Scientist: The site on this FlgD/Vpr Ig-like domain-containing protein, from the FCB group, has a lysine on a strand among hydrophobic residues, and a nanobody faces it.

The target sequence is MQIEEGLSITEKSGTRIGEFVLHQNYPNPFNPETVIEYQLPRAADVEISIFNLQGQKMTTLVQEYRSAGSHKIIWDGTDKYSQQVASGVYLYQLKIGKFMQVKKMMLLR

The starting nanobody is QVQLVESGGALVQPGGSLRLSCAASGFTSSYYLSRWYRQAPGKEREWVAGMTYDGEYTSYEDSVKGRFTISRDDARNTVYLQMNSLKPEDTAVYYCNVLGDEDYWGQGTQVTVSS

Modelled complex:
Amino acid sequence: MQIEEGLSITEKSGTRIGEFVLHQNYPNPFNPETVIEYQLPRAADVEISIFNLQGQKMTTLVQEYRSAGSHKIIWDGTDKYSQQVASGVYLYQLKIGKFMQVKKMMLLR
Amino acid sequence: QVQLVESGGALVQPGGSLRLSCAASGFTSSYYLSRWYRQAPGKEREWVAGMTYDGEYTSYEDSVKGRFTISRDDARNTVYLQMNSLKPEDTAVYYCNVLGDEDYWGQGTQVTVSS
């Protein structure tokens, strides 16, 4: 059993297995759509949100329970009112409980 | 615990320059934006400038664009606001801010632009 090795589970969960991953969007720059990919080592409640450089939240793309594995979501360059946002740099955030990762993307219309 | 300490505020003449500093301690890797805000007497605190966590992108409020520059020195764990061509309208308490899982604020530094 054990994990005396302790973390026998650790071998399965090393940096590769025990990690949530937020990938760089593609295309980048984009107009007006881009794909955001992320990986879950286990099922979780996922939030993916878009922010501008002022720190204002433009929209939430994902706020739901997702199974383990790889996932994709498309952002079409619109805010929560379905209005097109301006060209510029935006941040996208993966949040799962207290875990957060953020990356940058560039919208060029 | 993150602490932010601003310095560099002073009294200067119109057209002058100042460099504000924001020294961070207790820093963690969970923040996404460094920002400067300001608050003039009787007004709400307003956003002035922002910079991404790695310094790659910056943004500015329209009235300061071209005059103010946000930057950082990784070695000193310090964020700067270089303010040039200062105007009386820039008179305010300037606040350093870091946005991450929470907002972290400094206590502010007074900038006064007056003849």
């Amino acid at each position: 059993m054990q994990i005396e090795e302790g973390l026998s589970i650790t071998e399965k969960s090393g940096t590769r297995i025990g990690e949530f991953v937020l990938h760089q969007n593609y295309p980048n720059p984009f107009n007006p759509e881009t794909v955001i990919e992320y990986q879950l080592p286990r099922a979780a409640d996922v939030e993916i949100s878009i922010f501008n450089l002022q720190g204002q939240k433009m929209t939430t793309l994902v706020q739901e329970y997702r199974s383990a594995g790889s996932h994709k979501i498309i952002w079409d360059g619109t805010d929560k009112y379905s209005q097109q946002v301006a060209s510029g740099v935006y941040l996208y955030q993966l949040k799962i409980g207290k875990f957060m990762q953020v990356k940058k993307m560039m919208l060029l219309r | 615990q993150v602490q932010l300490v601003e310095s560099g505020g002073a009294l200067v003449q119109p057209g002058g320059s100042l460099r504000l500093s924001c020294a961070a301690s207790g820093f963690t890797s969970s923040y996404y934006l460094s920002r400067w805000y300001r608050q003039a007497p009787g007004k709400e605190r307003e956003w002035v400038a922002g910079m991404t966590y790695d310094g790659e992108y910056t943004s500015y409020e329209d009235s300061v664009k071209g005059r103010f520059t946000i930057s950082r020195d990784d070695a000193r764990n310090t964020v700067y606001l270089q303010m040039n061509s200062l105007k009386p309208e820039d008179t305010a308490v300037y606040y350093c801010n870091v946005l991450g899982d929470e907002d972290y604020w400094g206590q502010g530094t007074q900038v006064t632009v007056s003849s």

Colleague: That lysine is target K104, with each chain numbered sequentially rather than by an antibody scheme. The structures and changes in binding we discuss are all computed, not measured.

Scientist: The first trial is L33→A/Y57→S. Binder L33, in CDR1, rests on target L53 and L91, while Y57, in CDR2, lies against V89, K104 and M106. What happens?

Colleague: The variant is far less likely to bind, by the model, and has no reliable pose. Both mutations probably uncover hydrophobic surface, though their shares can't be separated.

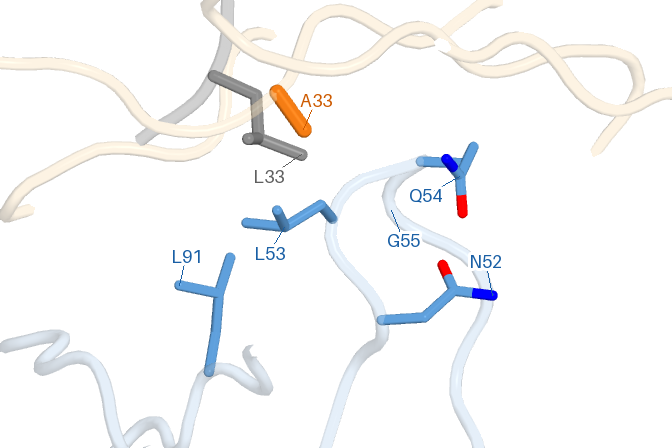
L33→A near target L53 and L91, with the old side chain gray, the new one orange and target residues blue. Throughout, dashed lines are the polar contacts of just the one model drawn; the text counts only contacts that most of the models share.

Scientist: And G50→R? That CDR2 glycine only grazes target L53.

Colleague: It ranks far lower, with no dependable placement. There may be no room for arginine.

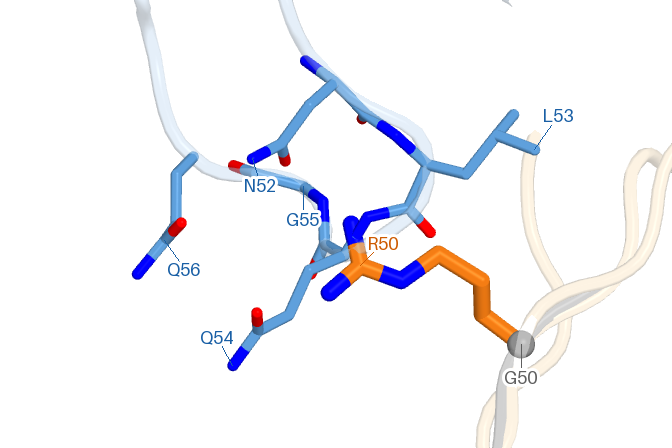
G50→R laid onto the parent's pose, near target L53 and Q54.

Scientist: L33→S/D101→E changes that same leucine and a CDR3 aspartate that brushes target M100.

Colleague: The predicted effect is strongly negative, and the pose is uncertain. Polar serine seems a poor partner for the target's leucines, but the glutamate could contribute too.

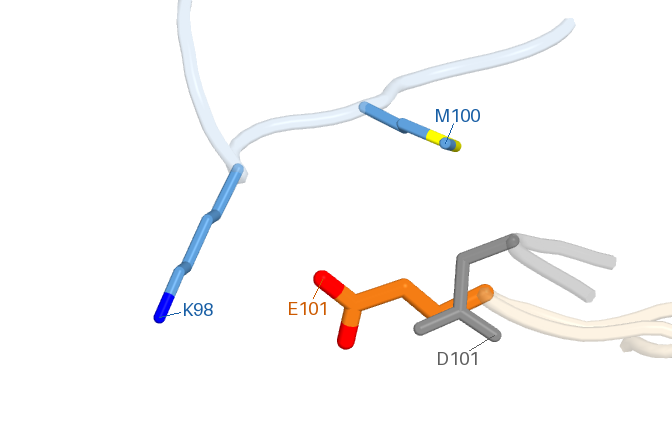
D101→E laid onto the parent's pose, near target K98 and M100.

Scientist: What about G50→Y, again beside target L53?

Colleague: That is a much poorer predicted binder, without a trustworthy pose. An uncharged side chain fares badly too, which points to crowding.

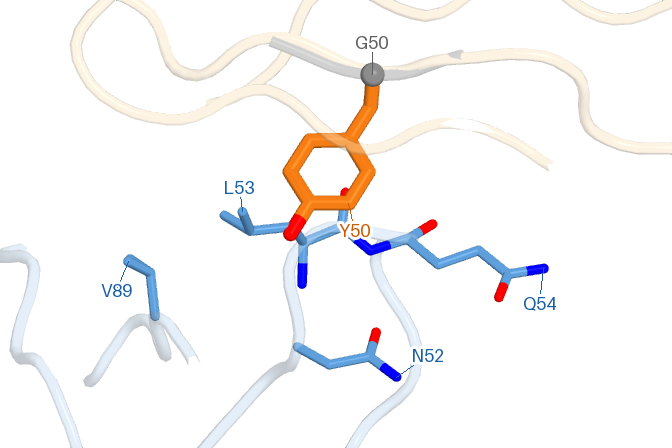
G50→Y laid onto the parent's pose, near target L53 and V89.

Scientist: How does L33→M fare against target L53 and L91?

Colleague: Predicted binding is essentially unchanged, so the parent sequence stays. Methionine keeps both contacts, presumably because it is similarly large and hydrophobic. Binder Y57 also reaches target L53, and binder S59 hydrogen-bonds to that leucine's backbone, to no net benefit.

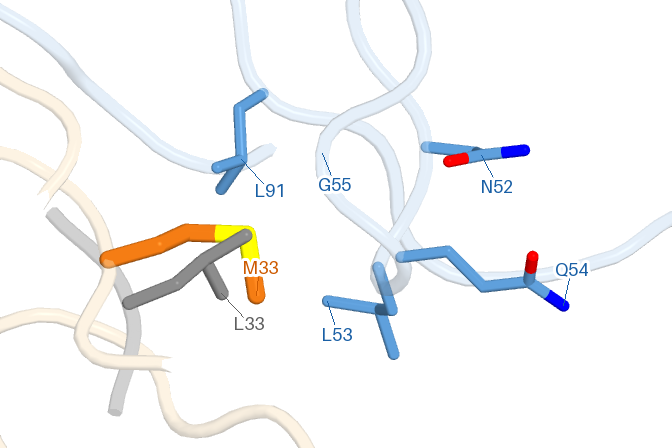
L33→M beside target L53 and L91.

Scientist: Take Y32→S/D54→E. Binder Y32, in CDR1, covers target M100 and V102, and D54, in CDR2, forms a salt bridge with K104.

Colleague: The pair is expected to reduce affinity sharply, and no convincing complex emerges. Glutamate keeps the charge but may misplace it with its longer reach; serine's part is unresolved.

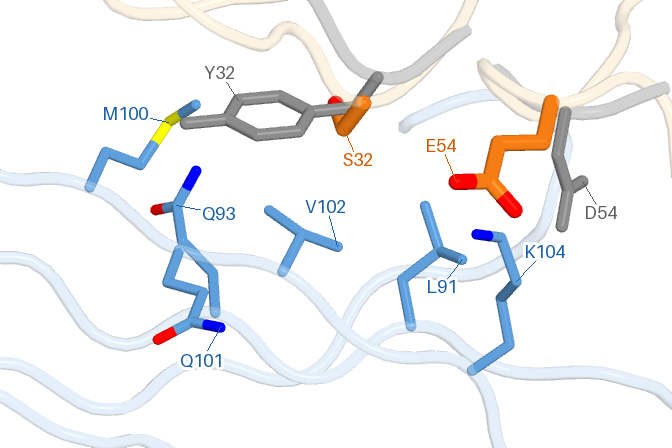
Y32→S/D54→E with target M100, V102 and K104.

Scientist: In S30→G/E56→S, the CDR1 serine has no steady target contact, and the CDR2 glutamate pairs with target K104.

Colleague: This ranks far lower and lacks a settled pose. Losing the salt bridge is the likelier cause, although glycine might also loosen CDR1.

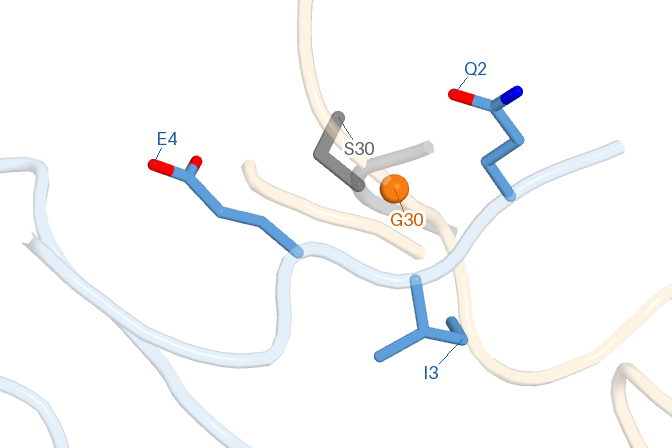
S30→G with target Q2, I3 and E4.

Scientist: And G50→E, at the glycine skimming target L53?

Colleague: Binding is much less likely, by the model, with no credible pose. Positive, aromatic and negative replacements all do badly, suggesting a tight space or a backbone that needs glycine.

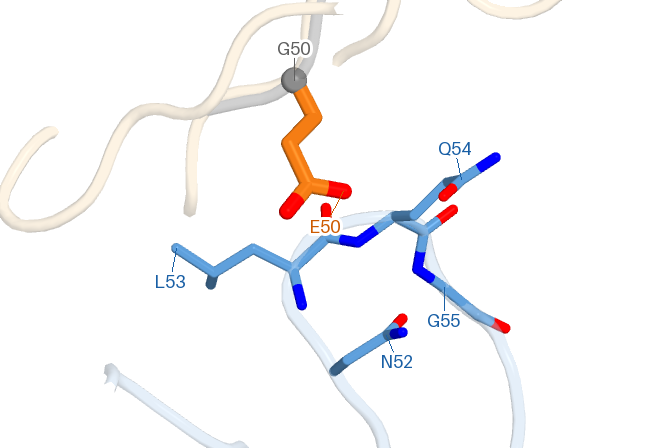
G50→E laid onto the parent's pose, near target L53 and Q54.

Scientist: Y53→F/Y57→H alters two CDR2 tyrosines. Binder Y53 lightly touches target V102, K103 and K104, while Y57 sits on V89, K104 and M106.

Colleague: The predicted effect is heavily negative, and the placement is unreliable. Smaller, more polar histidine may cover that patch poorly, but phenylalanine's missing hydroxyl could matter as well.

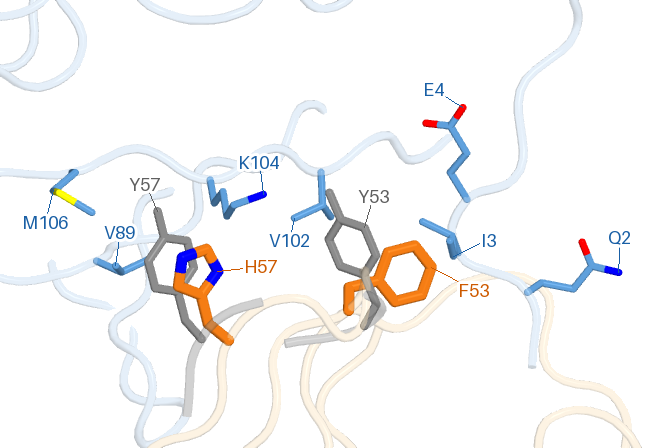
Y53→F/Y57→H with target V89, V102, K104 and M106.

Scientist: What about D54→W/Y57→E, replacing the aspartate paired with target K104 and the tyrosine over V89 and M106?

Colleague: It is a far poorer predicted binder, with no clear pose. Tryptophan can't form a salt bridge, and glutamate probably suits the hydrophobic patch badly.

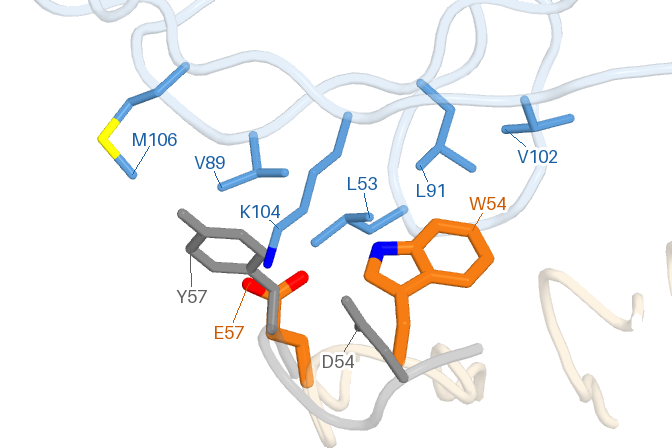
D54→W/Y57→E with target V89, K104 and M106.

Scientist: Y53→G/D54→G removes the ring skirting target V102 to K104, along with that aspartate.

Colleague: Expected affinity drops steeply, and the pose is undefined. Besides losing the charge, adjacent glycines may make CDR2 too flexible.

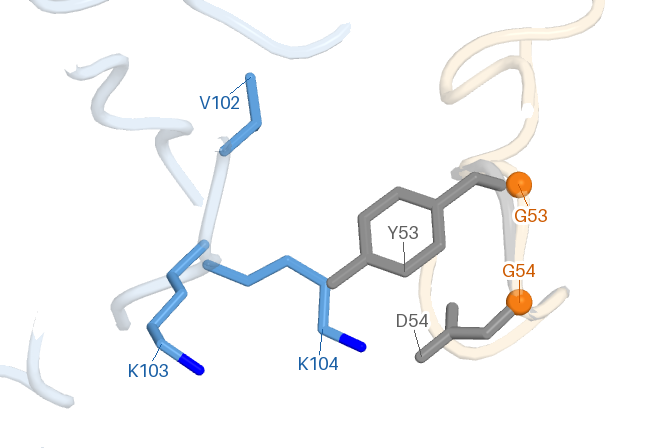
Y53→G/D54→G laid onto the parent's pose, near target V102, K103 and K104.

Scientist: And D54→N alone, opposite target K104?

Colleague: It ranks far lower, again without a reliable complex. Asparagine has nearly aspartate's shape but no charge, so this is the cleanest evidence that the salt bridge matters.

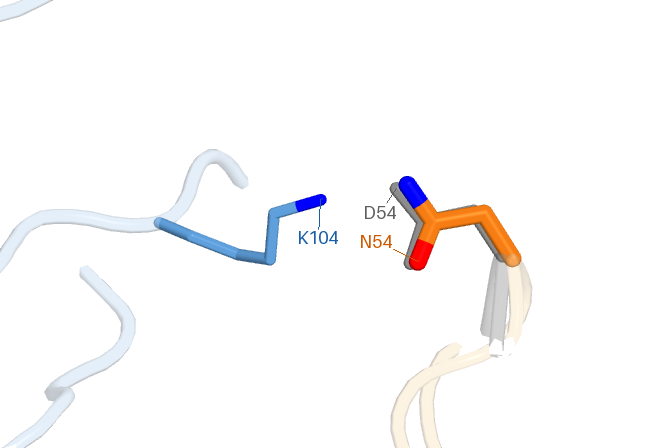
D54→N laid onto the parent's pose, near target K104.

Scientist: In R35→Y/Y57→R, the CDR1 arginine hydrogen-bonds to the backbone of target Q54, and the tyrosine lies on V89, K104 and M106.

Colleague: By the model, this is much less likely to bind, and its placement is doubtful. The backbone bond may be lost, and the new arginine could repel target K104.

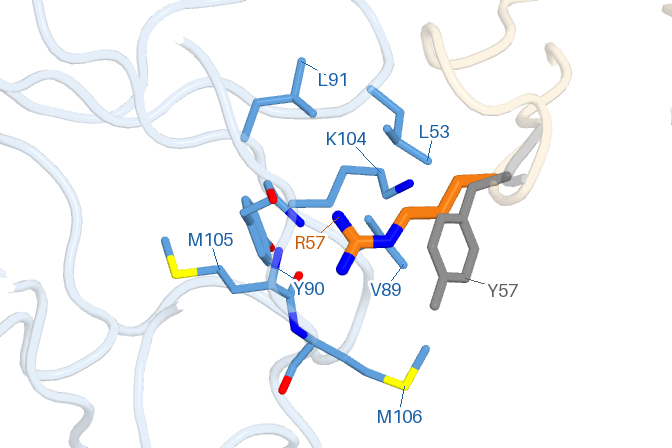
Y57→R laid onto the parent's pose, near target V89, K104 and M106.

Scientist: R35→V/D54→L puts hydrophobic residues at those links to target Q54 and K104.

Colleague: The predicted effect is severely negative, with no dependable pose. Neither side chain can make the old polar bond. Since changing D54 alone is so costly, we learn little about R35.

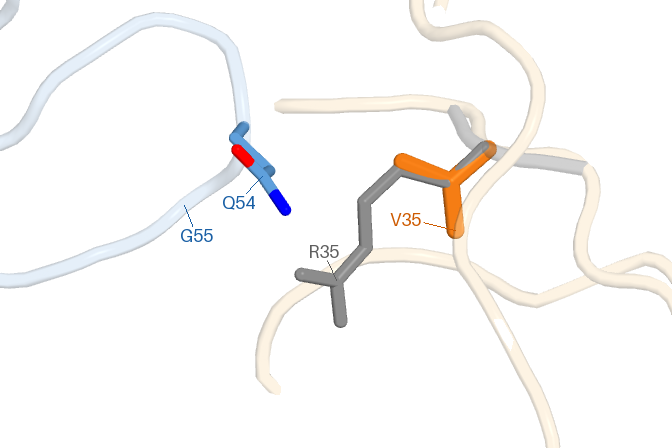
R35→V laid onto the parent's pose, near target Q54 and G55.

Scientist: What does Y32→G do, taking the ring off target M100 and V102?

Colleague: It is expected to enhance affinity, and becomes the parent sequence. Glycine only brushes target L91, M100 and V102, but binder Y53 now settles against V102 and K103, and Y57 against L53. The ring may have kept CDR2 from seating closely. That also casts suspicion on the glutamate in Y32→S/D54→E.

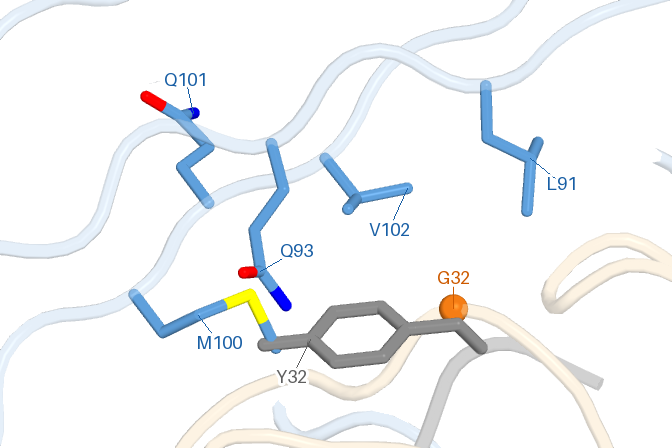
Y32→G beside target L91, M100 and V102.

Scientist: And L99→I? This CDR3 leucine lies against target F51 and G55.

Colleague: It ranks lower and isn't kept. Isoleucine still meets G55 but loses F51, perhaps because branching near the backbone shortens its reach toward the ring.

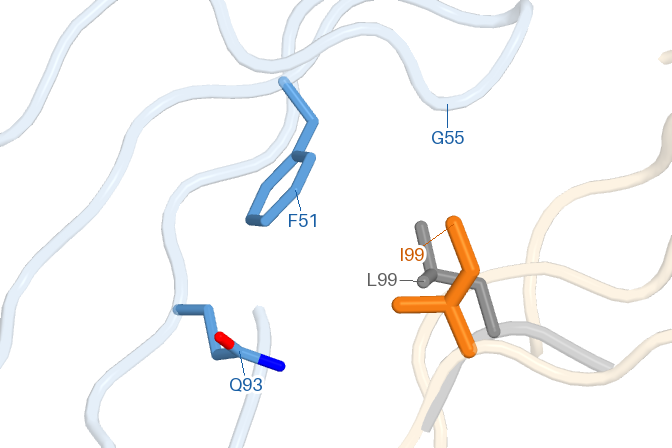
L99→I beside target F51 and G55.

Scientist: S29→G/L99→M changes that leucine and a CDR1 serine that grazes target K98.

Colleague: This is a better predicted binder, and both mutations join the parent sequence. Methionine keeps F51 and G55, G29 has no steady contact, and binder S30 now rests on target M100. A flexible methionine or a more pliable CDR1 could be responsible.

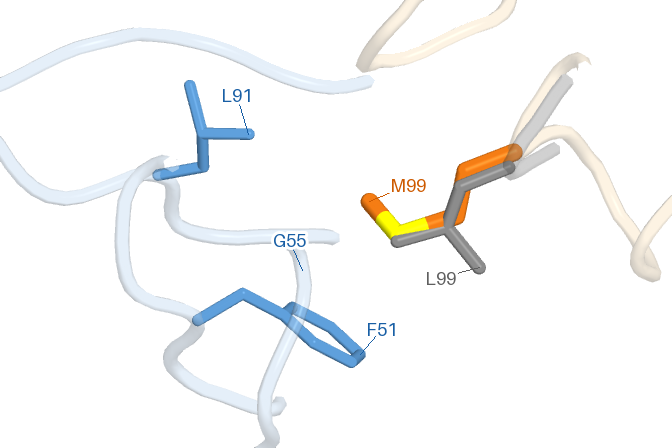
L99→M beside target F51 and G55.

Scientist: How about G32→T/G100→A? Binder G32 skims target L91 and V102, and G100, in CDR3, skims Q93 and M100.

Colleague: The predicted effect is positive, and both are carried forward. Threonine nestles against L91 and V102 and hydrogen-bonds to Q93, while binder Y53 gains L91. Alanine's contacts stay slight. Threonine's compact mix of methyl and hydroxyl plausibly suits this spot, though alanine may help by stiffening CDR3.

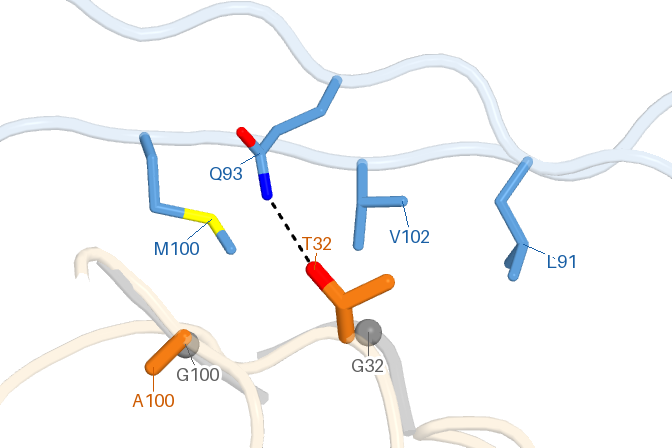
G32→T/G100→A with target L91, Q93, M100 and V102.

Scientist: Which design is best overall?

Colleague: The one carrying S29→G/Y32→T/L99→M/G100→A, which ranks far higher than the start and has a confidently predicted interface.

Its sequence is QVQLVESGGALVQPGGSLRLSCAASGFTGSYTLSRWYRQAPGKEREWVAGMTYDGEYTSYEDSVKGRFTISRDDARNTVYLQMNSLKPEDTAVYYCNVMADEDYWGQGTQVTVSS

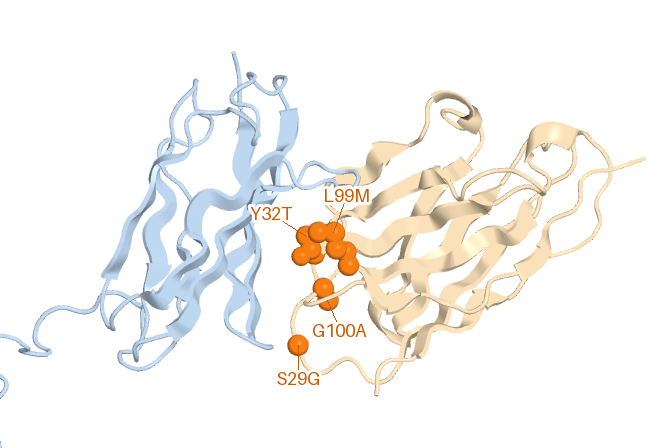
The final complex, with the target pale blue, the binder pale orange and side chains that differ from the start as orange spheres.

Scientist: So what does this target want from a binder?

Colleague: The predictions favor negative charge at target K104, from binder D54 and probably E56. They favor hydrophobic cover on the surrounding strands and loop: leucine or methionine at binder 33 against L91, Y53 over L91 and V102, and Y57 over L53 and V89. Binder 32 does better small, with threonine able to reach target Q93, and binder 99 suits leucine or methionine against F51. Binder R35 and W47 hold target Q54, though neither is tested alone.

The predictions argue against large side chains at binder 50, neutralizing D54, tyrosine at 32 and isoleucine at 99. Shrinking L33 or replacing Y57 also looks risky, but that evidence comes only from paired mutations.